The target was an endonuclease III homolog from Microsporidia.

Target sequence: MGSASGEEREGPLGLYLEIKMQRKDIVSPVDTMGCSITPSCRTEEERRFHILVSLLLSSQTKDEVTYEAMARLRKLLPESAATDGEARGGLTIERVANSDVKHINECIKKVGFHNRKAANLKKIAEILREKGLPREMKDLISLPGIGNKMALLYMSHACNRTVGISVDTHVHRISNRIGLVRTRDVESTRRELERVVPRKEWKTINNILVGFGQTICVAKRPRCEECCIRGRCPSSLF

Starting binder sequence: MEGLTPDERALFERLLSKMANPRGFMELLLRAHPAYYEGFDLAVAKHAARHGFSPEETARLQRIVRKIREAANQ

This is the structural model for those sequences.
């Protein structure tokens, strides 16, 4: 009597919930190097800015490369006039705004599209020095190089406000593979996921599927023999 | 796992036994850039807490992970 609903364990949402359980036993690149990992930050402003910069750098770039670039920025950008002498601490808006774009570019030279990203980062820092960190989606997407996906992740991780589901290649691939959606592009996937995924799952679904996609349900030759739903997944190679 | 005492090895093996991706974790660990240390400490602590390791065991695991990385850099 009083058992949990069996409907959540059946169908594509049930497959997702099984993945979510297995994900607890996975330590993936995103867990050690994701945008929510903010080394050396002393203030909330530093933490939020670190998240924003990490997201900007992360597009079409491996987590390792992004994380190393963030470390180089924290270490190598010139010190600004510090209020407390945390010269070797967190990455700040002021340090980036006061840095030569060529120096920023050198710090991130291994990042995909680093020339454009360096220019955008410099511009963003100059804007934020005057206006402060953004609080709303519209303010985020108005920043150079910040699209809807990055803005959703920033709102969730930096502002603790989950206003949508961020969809990247991992989320798109896996949600289609398990039949949670049947879509051809990330925007359609976002809309369908927001329609079918319970709101309580929105905060975590991106991190769950990214980490799973980096380790088990990879793009080529997924490791279905290790997947907890290998016997039920419509895309299983097992 | 060179340099680990039998007790350290047993504790680390217990951590790995709770992972769905132990080989992948070891690959990340052995290639870790020093900038990753805080991220690894956080990930180890989160995984250990989820699987019932005590705070004392978690601190030992973080130290073990550092020992493994230091040995790999030599």
């Amino acid at each position: 009597m009083g058992s949990a609903s069996g409907e959540e364990r059946e169908g594509p949402l049930g497959l997702y919930l099984e993945i979510k359980m297995q994900r607890k036993d996975i330590v993936s690149p995103v867990d050690t190097m994701g945008c929510s990992i903010t080394p050396s930050c002393r203030t909330e402003e530093e933490r939020r800015f670190h998240i924003l910069v990490s997201l900007l750098l992360s597009s079409q770039t491996k987590d390792e490369v992004t994380y190393e670039a963030m470390a180089r920025l924290r270490k190598l950008l010139p010190e600004s006039a510090a209020t407390d002498g945390e010269a070797r601490g967190g990455l700040t808006i002021e340090r980036v705004a006061n840095s030569d774009v060529k120096h920023i570019n050198e710090c991130i030279k291994k990042v995909g599209f680093h020339n454009r990203k360096a220019a955008n980062l410099k511009k963003i820092a100059e804007i934020l020095r005057e206006k402060g960190l953004p609080r709303e989606m519209k303010d985020l997407i108005s920043l150079p190089g910040i699209g809807n996906k990055m803005a959703l992740l920033y709102m969730s991780h930096a502002c603790n406000r989950t206003v949508g589901i961020s969809v990247d290649t991992h989320v798109h691939r896996i949600s289609n593979r398990i039949g949670l959606v049947r879509t051809r592009d990330v925007e359609s996937t976002r809309r369908e996921l927001e329609r079918v995924v319970p709101r309580k799952e929105w905060k975590t679904i991106n991190n769950i599927l990214v980490g799973f996609g980096q380790t088990i349900c990879v793009a080529k030759r997924p490791r279905c023999e290790e997947c907890c739903i290998r016997g039920r997944c419509p895309s299983s190679l097992f | 796992m060179e340099g680990l005492t039998p007790d350290e090895r047993a504790l680390f093996e217990r951590l790995l036994s709770k992972m769905a991706n132990p080989r992948g974790f070891m690959e990340l660990l052995l290639r870790a850039h020093p900038a990753y240390y805080e991220g690894f400490d956080l990930a180890v602590a989160k995984h250990a807490a989820r699987h019932g390791f005590s705070p004392e065991e978690t601190a030992r695991l973080q130290r073990i992970v550092r020992k493994i990385r230091e040995a790999a850099n030599q």

All structures here were predicted, and each effect reflects a computed assessment of the interface rather than a measurement.

## Design 1: positions 31, 36 and 39

The binder's arginine 31 was mutated to leucine, tyrosine 36 to asparagine and glycine 39 to tyrosine. Arg31 had formed a salt bridge with target Glu64, Tyr36 had rested against target Met33, Glu64, Tyr67 and Glu68, and Gly39 had grazed the surface. Predicted affinity decreased sharply, and the binder could not be placed reliably. Lost contacts or crowding at position 39 may have been responsible.

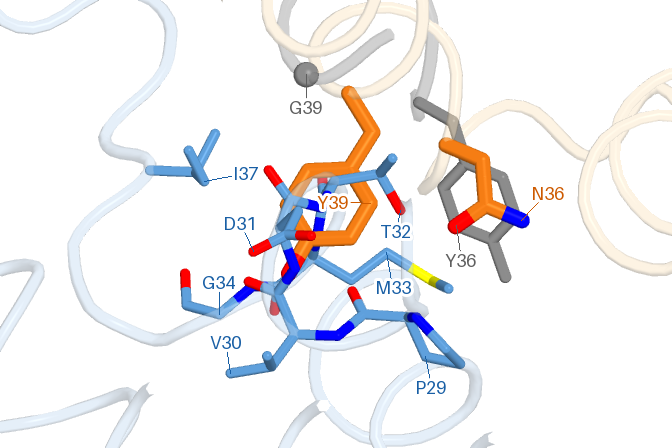
Glycine 39 to tyrosine and tyrosine 36 to asparagine, overlaid on the earlier pose near target Asp31, Thr32 and Met33 (old side chains gray, new orange, target blue). These views use one predicted model apiece and draw its polar contacts as dashes; some don't hold up in repeat predictions, and the text doesn't count them.

## Design 2: positions 31, 33 and 36

The starting binder's arginine 31 was changed to histidine, histidine 33 to leucine and tyrosine 36 to arginine. All had touched target Glu64 or Glu68, His33 only faintly. Computed binding went down. His31 found no steady partner, while Leu33 and Arg36 merely brushed target Glu64 and Tyr67, respectively. Apparently nothing replaced the salt bridge and aromatic packing.

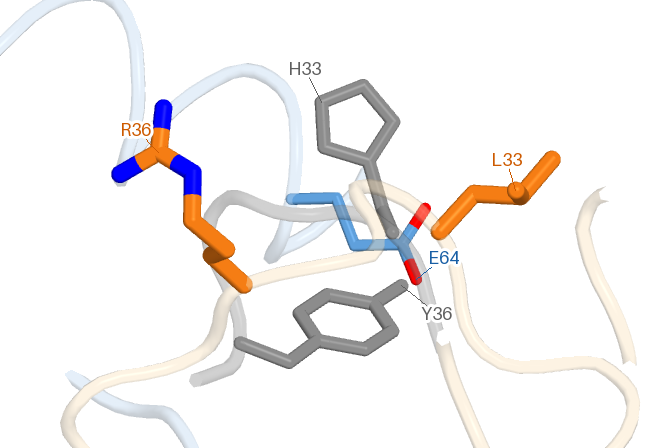
Tyrosine 36 to arginine and histidine 33 to leucine near target Glu64, with the old binder overlaid on the new pose.

## Design 3: position 43

Alanine 43, in the binder's third helix and lightly touching target Val27, Asp31 and Thr32, was mutated to lysine. This was predicted to weaken binding greatly. No dependable pose emerged, perhaps because lysine needed more room.

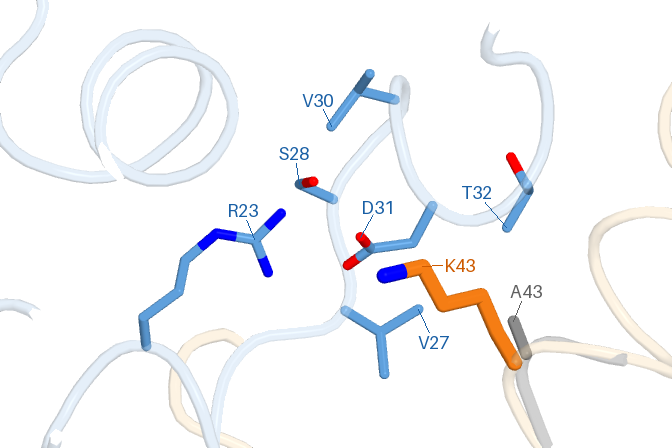
Alanine 43 to lysine, overlaid on the earlier pose near target Val27, Asp31 and Thr32.

## Design 4: positions 38, 42 and 43

The mutations were glutamate 38 to valine, leucine 42 to phenylalanine and alanine 43 to serine. Glu38 had leaned on target Pro39, and Leu42 on target Ile37. The result was expected to be a much weaker binder. Ser43 hydrogen-bonded to the backbone of target Asp31, but Val38 and Phe42 made only glancing contacts, so lost packing may have outweighed that bond.

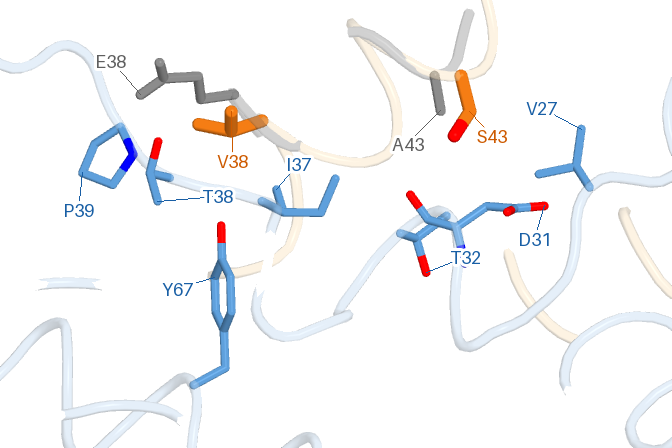
Alanine 43 to serine and glutamate 38 to valine, with target Asp31, Ile37 and Pro39.

## Design 5: position 21

In a binder loop, asparagine 21 was mutated to arginine. It had touched target Ile26 and hydrogen-bonded to the backbone of target Val27. Predicted affinity increased, making this the best design so far and the basis for the next.

Arg21 retained target Ile26, reached Thr215 and Ile216, and formed a salt bridge with Glu226. Binder Arg50 also gained a salt bridge to target Asp25. The longer reach probably outweighed repulsion from nearby target Arg223.

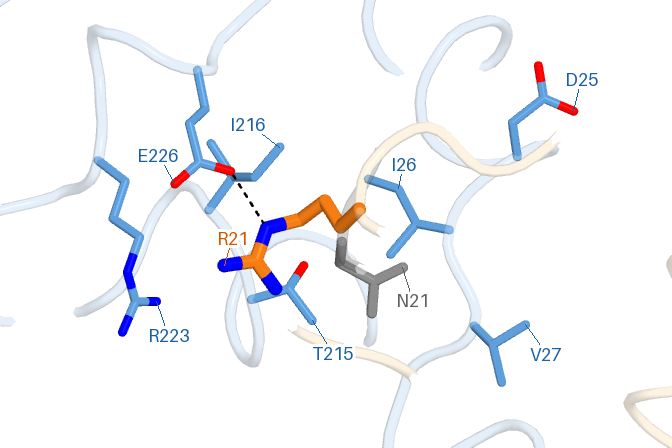
Asparagine 21 to arginine, with target Ile26, Thr215, Ile216, Arg223 and Glu226.

## Design 6: positions 33, 36 and 65

Next came histidine 33 to lysine, tyrosine 36 to phenylalanine and valine 65 to alanine. Only Tyr36 had held steady contacts, with target Met33, Tyr67 and the Glu64 backbone. Computed binding went up, and all three mutations were carried forward.

Lys33 formed a salt bridge with target Glu68, Phe36 nestled against target Met33, Glu64, Tyr67 and Glu68, and Ala65 had no lasting contact. A positive charge beside an aromatic ring plausibly suited this acidic, partly hydrophobic patch, although no mutation was tested alone.

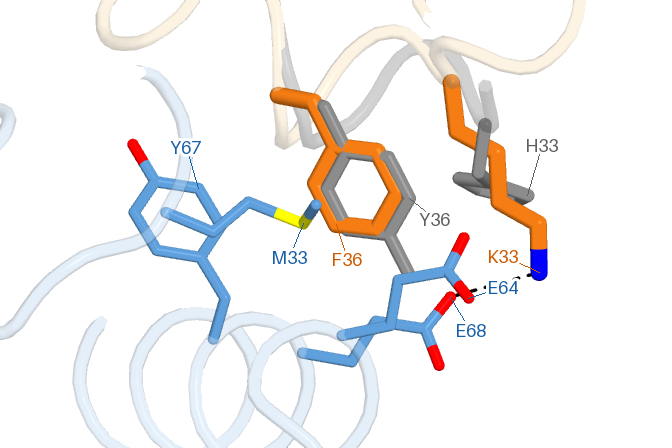
Tyrosine 36 to phenylalanine and histidine 33 to lysine, with target Met33, Glu64, Tyr67 and Glu68.

## Design 7: positions 20, 25 and 38

Alanine 20 was changed to histidine, phenylalanine 25 to valine and glutamate 38 to leucine. These binder residues had contacted target Asp25, Val27 and Pro39, respectively. The combination was predicted to impair binding severely. Its placement was uncertain, possibly because several anchors were disturbed together.

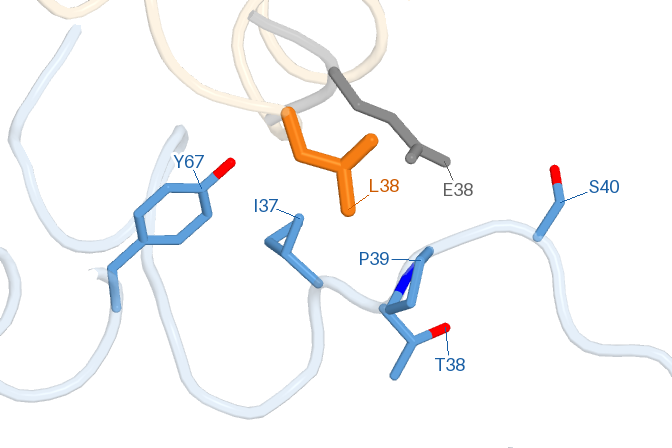
Glutamate 38 to leucine, with target Ile37, Pro39 and Tyr67.

## Design 8: positions 19 and 33

This design paired methionine 19 to glutamate with lysine 33 to asparagine. Met19 had skimmed target Asp25 and Val27, while Lys33 had bridged to target Glu68. Predicted affinity decreased steeply, with no trustworthy pose. Both mutations made the binder more negative near acidic target residues, a plausible cause.

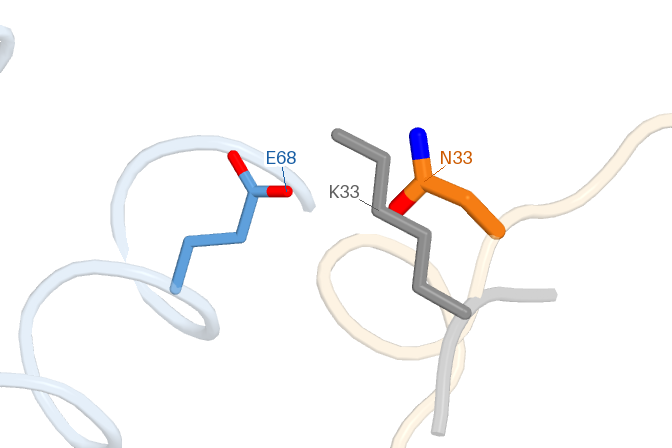
Lysine 33 to asparagine, overlaid on the earlier pose near target Glu68.

## Design 9: positions 20 and 43

The binder's alanine 20 was mutated to lysine and alanine 43 to histidine. Ala20 had shared a backbone hydrogen bond with target Asp25, and Ala43 had grazed target Val27, Asp31 and Thr32. Computed binding went far down. The binder found no convincing position, perhaps because one or both sites lacked space.

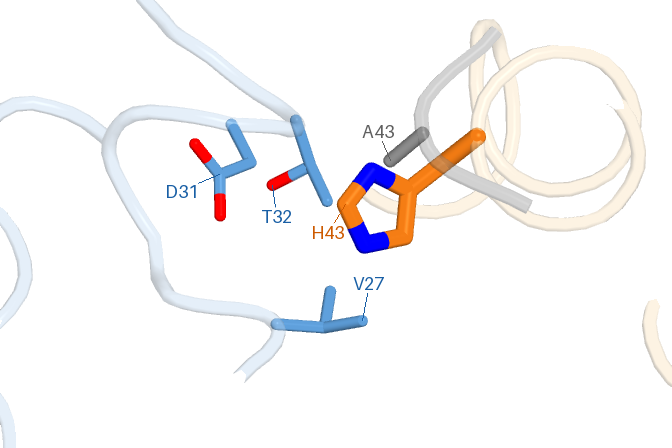
Alanine 43 to histidine, overlaid on the earlier pose near target Val27, Asp31 and Thr32.

## Design 10: positions 47 and 69

Histidine 47 was changed to leucine and arginine 69 to methionine. His47 had lain against target Asp25 and Val27, whereas Arg69, in the binder's fourth helix, had no steady target partner. The pair was predicted to strengthen binding, and both mutations joined the best design so far.

Leu47 only brushed target Lys24, Asp25 and Val27, and Met69 remained unengaged. Binder Lys33 added packing against target Glu68, but the contacts did not clearly explain the gain.

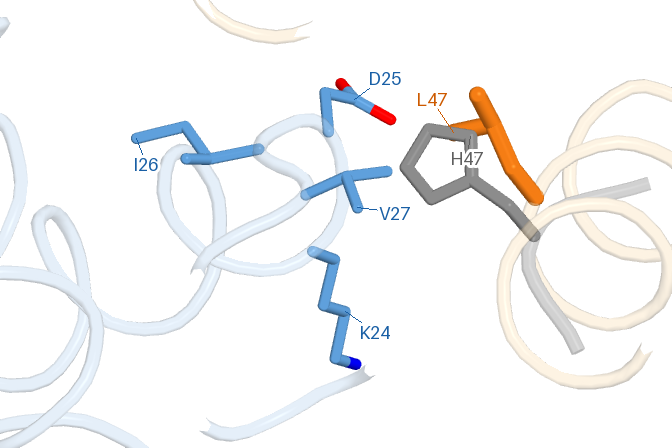
Histidine 47 to leucine, with target Lys24, Asp25 and Val27.

## Design 11: positions 35 and 47

The mutations were alanine 35 to leucine and leucine 47 to lysine. Ala35 had lightly touched target Tyr67 and Ala71, and Leu47 the stretch around target Asp25. A far weaker binder was expected. Yet Leu35 pressed against target Tyr67, Glu68 and Ala71, and Lys47 hydrogen-bonded to the target backbone at Lys24 and Ile26. Repulsion between Lys47 and target Arg23 may have offset these contacts.

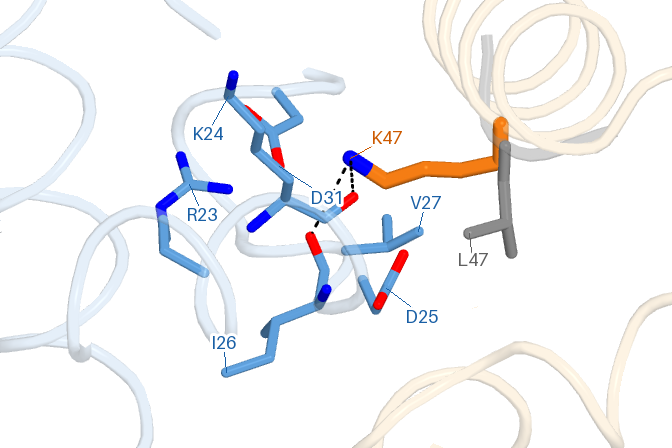
Leucine 47 to lysine, with target Arg23, Lys24 and Ile26.

## Design 12: positions 28, 36 and 47

Leucine 28 was mutated to tyrosine, phenylalanine 36 to lysine and leucine 47 to asparagine. Leu28 had covered target Val27, Ser28 and Pro29, Phe36 had occupied the patch around target Tyr67, and Leu47 had made light contacts. Predicted affinity decreased greatly, leaving the pose unresolved. Lost hydrophobic packing was a likely contributor.

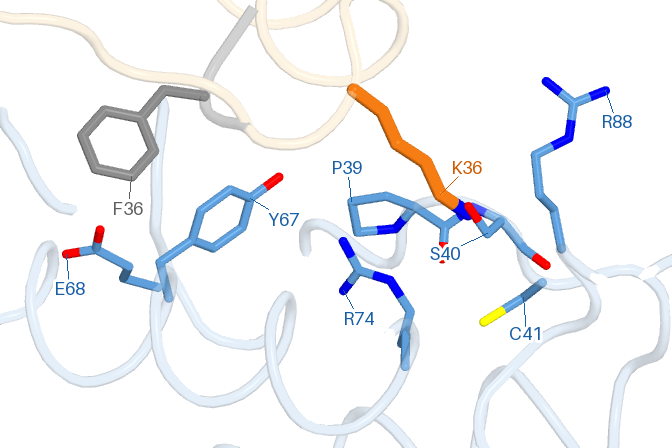
Phenylalanine 36 to lysine, overlaid on the earlier pose with target Tyr67, Glu68 and Arg74.

## Design 13: positions 20, 40 and 50

This design combined alanine 20 to lysine, phenylalanine 40 to tryptophan and arginine 50 to tryptophan. On the target, Ala20 had contacted Asp25, Phe40 had touched Thr32, and Arg50 had met Lys24 and bridged to Asp25. Computed binding went down sharply.

Trp40 reached target Val27 and Trp50 reached target Met21, but the backbone hydrogen bond and salt bridge to Asp25 disappeared. Binder Arg21 and Leu42 also lost some packing, suggesting that the bulkier residues shifted the interface.

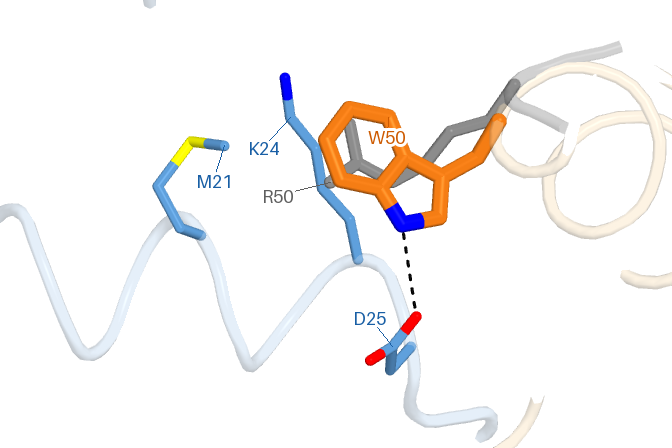
Arginine 50 to tryptophan, with target Met21, Lys24 and Asp25.

## Design 14: positions 35 and 43

Alanine 35 was changed to isoleucine and alanine 43 to lysine. They had made faint contacts around target Tyr67 and Asp31, respectively. The mutations were predicted to impair binding greatly.

Ile35 rested against target Tyr67, Glu68 and Ala71. Lys43 formed a salt bridge with target Asp31 but approached target Arg23, while binder Leu42 lost its packing against target Ile37. Crowding or repulsion would also fit the result for Lys43 alone.

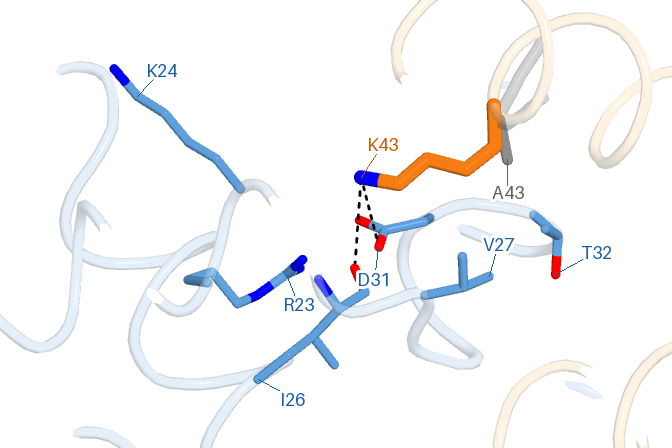
Alanine 43 to lysine, with target Arg23, Val27 and Asp31.

## Design 15: positions 19 and 21

The binder's methionine 19 was mutated to asparagine and arginine 21 to tryptophan. Met19 had grazed target Asp25 and Val27, and Arg21 had spanned from target Ile26 to Glu226. This was expected to be a much weaker binder. No reliable complex emerged, and losing the Glu226 salt bridge may have contributed.

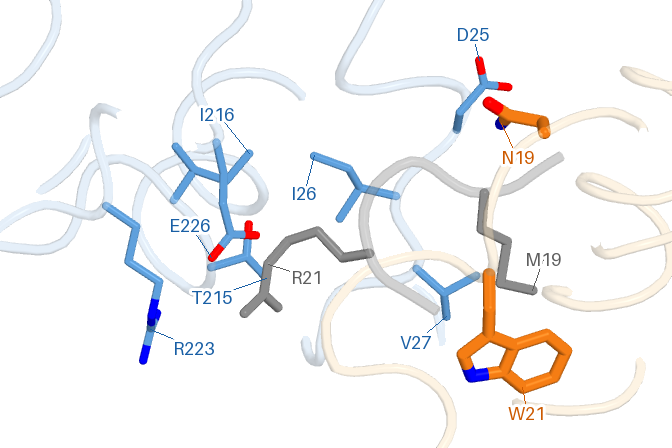
Arginine 21 to tryptophan and methionine 19 to asparagine, overlaid on the earlier pose near target Asp25, Ile26 and Glu226.

## Design 16: position 50

Binder arginine 50, which had touched target Lys24 and bridged to Asp25, was changed to tyrosine. Predicted affinity decreased steeply. Tyr50 touched both residues but could not form the salt bridge, and the contacts of binder Ala20 and Arg21 were disturbed. Arginine's charge probably helped hold this region in place.

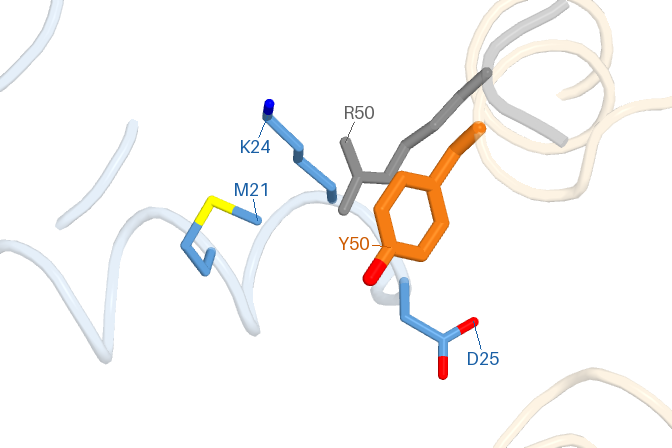
Arginine 50 to tyrosine, with target Met21, Lys24 and Asp25.

## What the target wanted from a binder

Design 10 was the best overall, carrying the mutations of designs 5, 6 and 10. Its interface was confidently modelled, and its predicted binding was far stronger than the starting binder's.

Final sequence: MEGLTPDERALFERLLSKMARPRGFMELLLRAKPAFYEGFDLAVAKLAARHGFSPEETARLQRIARKIMEAANQ

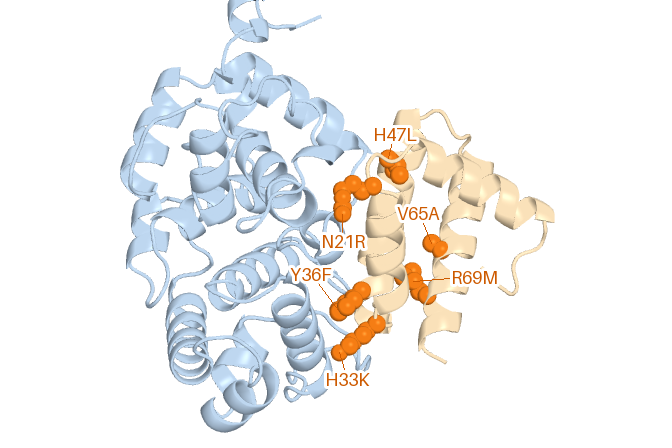
The final complex, with the target pale blue, the binder pale orange and mutated side chains as orange spheres.

The predictions favored positive binder residues facing target acids: Arg21 at Glu226, Lys33 at Glu68 and Arg50 at Asp25. Single mutations supported positions 21 and 50 most directly. Binder Ala20 and His51 also hydrogen-bonded to target Asp25.

The favored packing came from hydrophobic binder residues: Phe25 and Leu28 around target Val27, Phe36 on target Met33 and Tyr67, Phe40 on target Thr32, and Leu42 on target Ile37. Binder Glu38 additionally covered target Pro39.

The predictions argued against lysine at binder position 43 and tyrosine at 50. Less directly, combined mutations suggested keeping positions 20, 35, 39 and 43 small and position 47 nonpolar. Extra contacts from larger side chains were no guarantee of stronger predicted binding.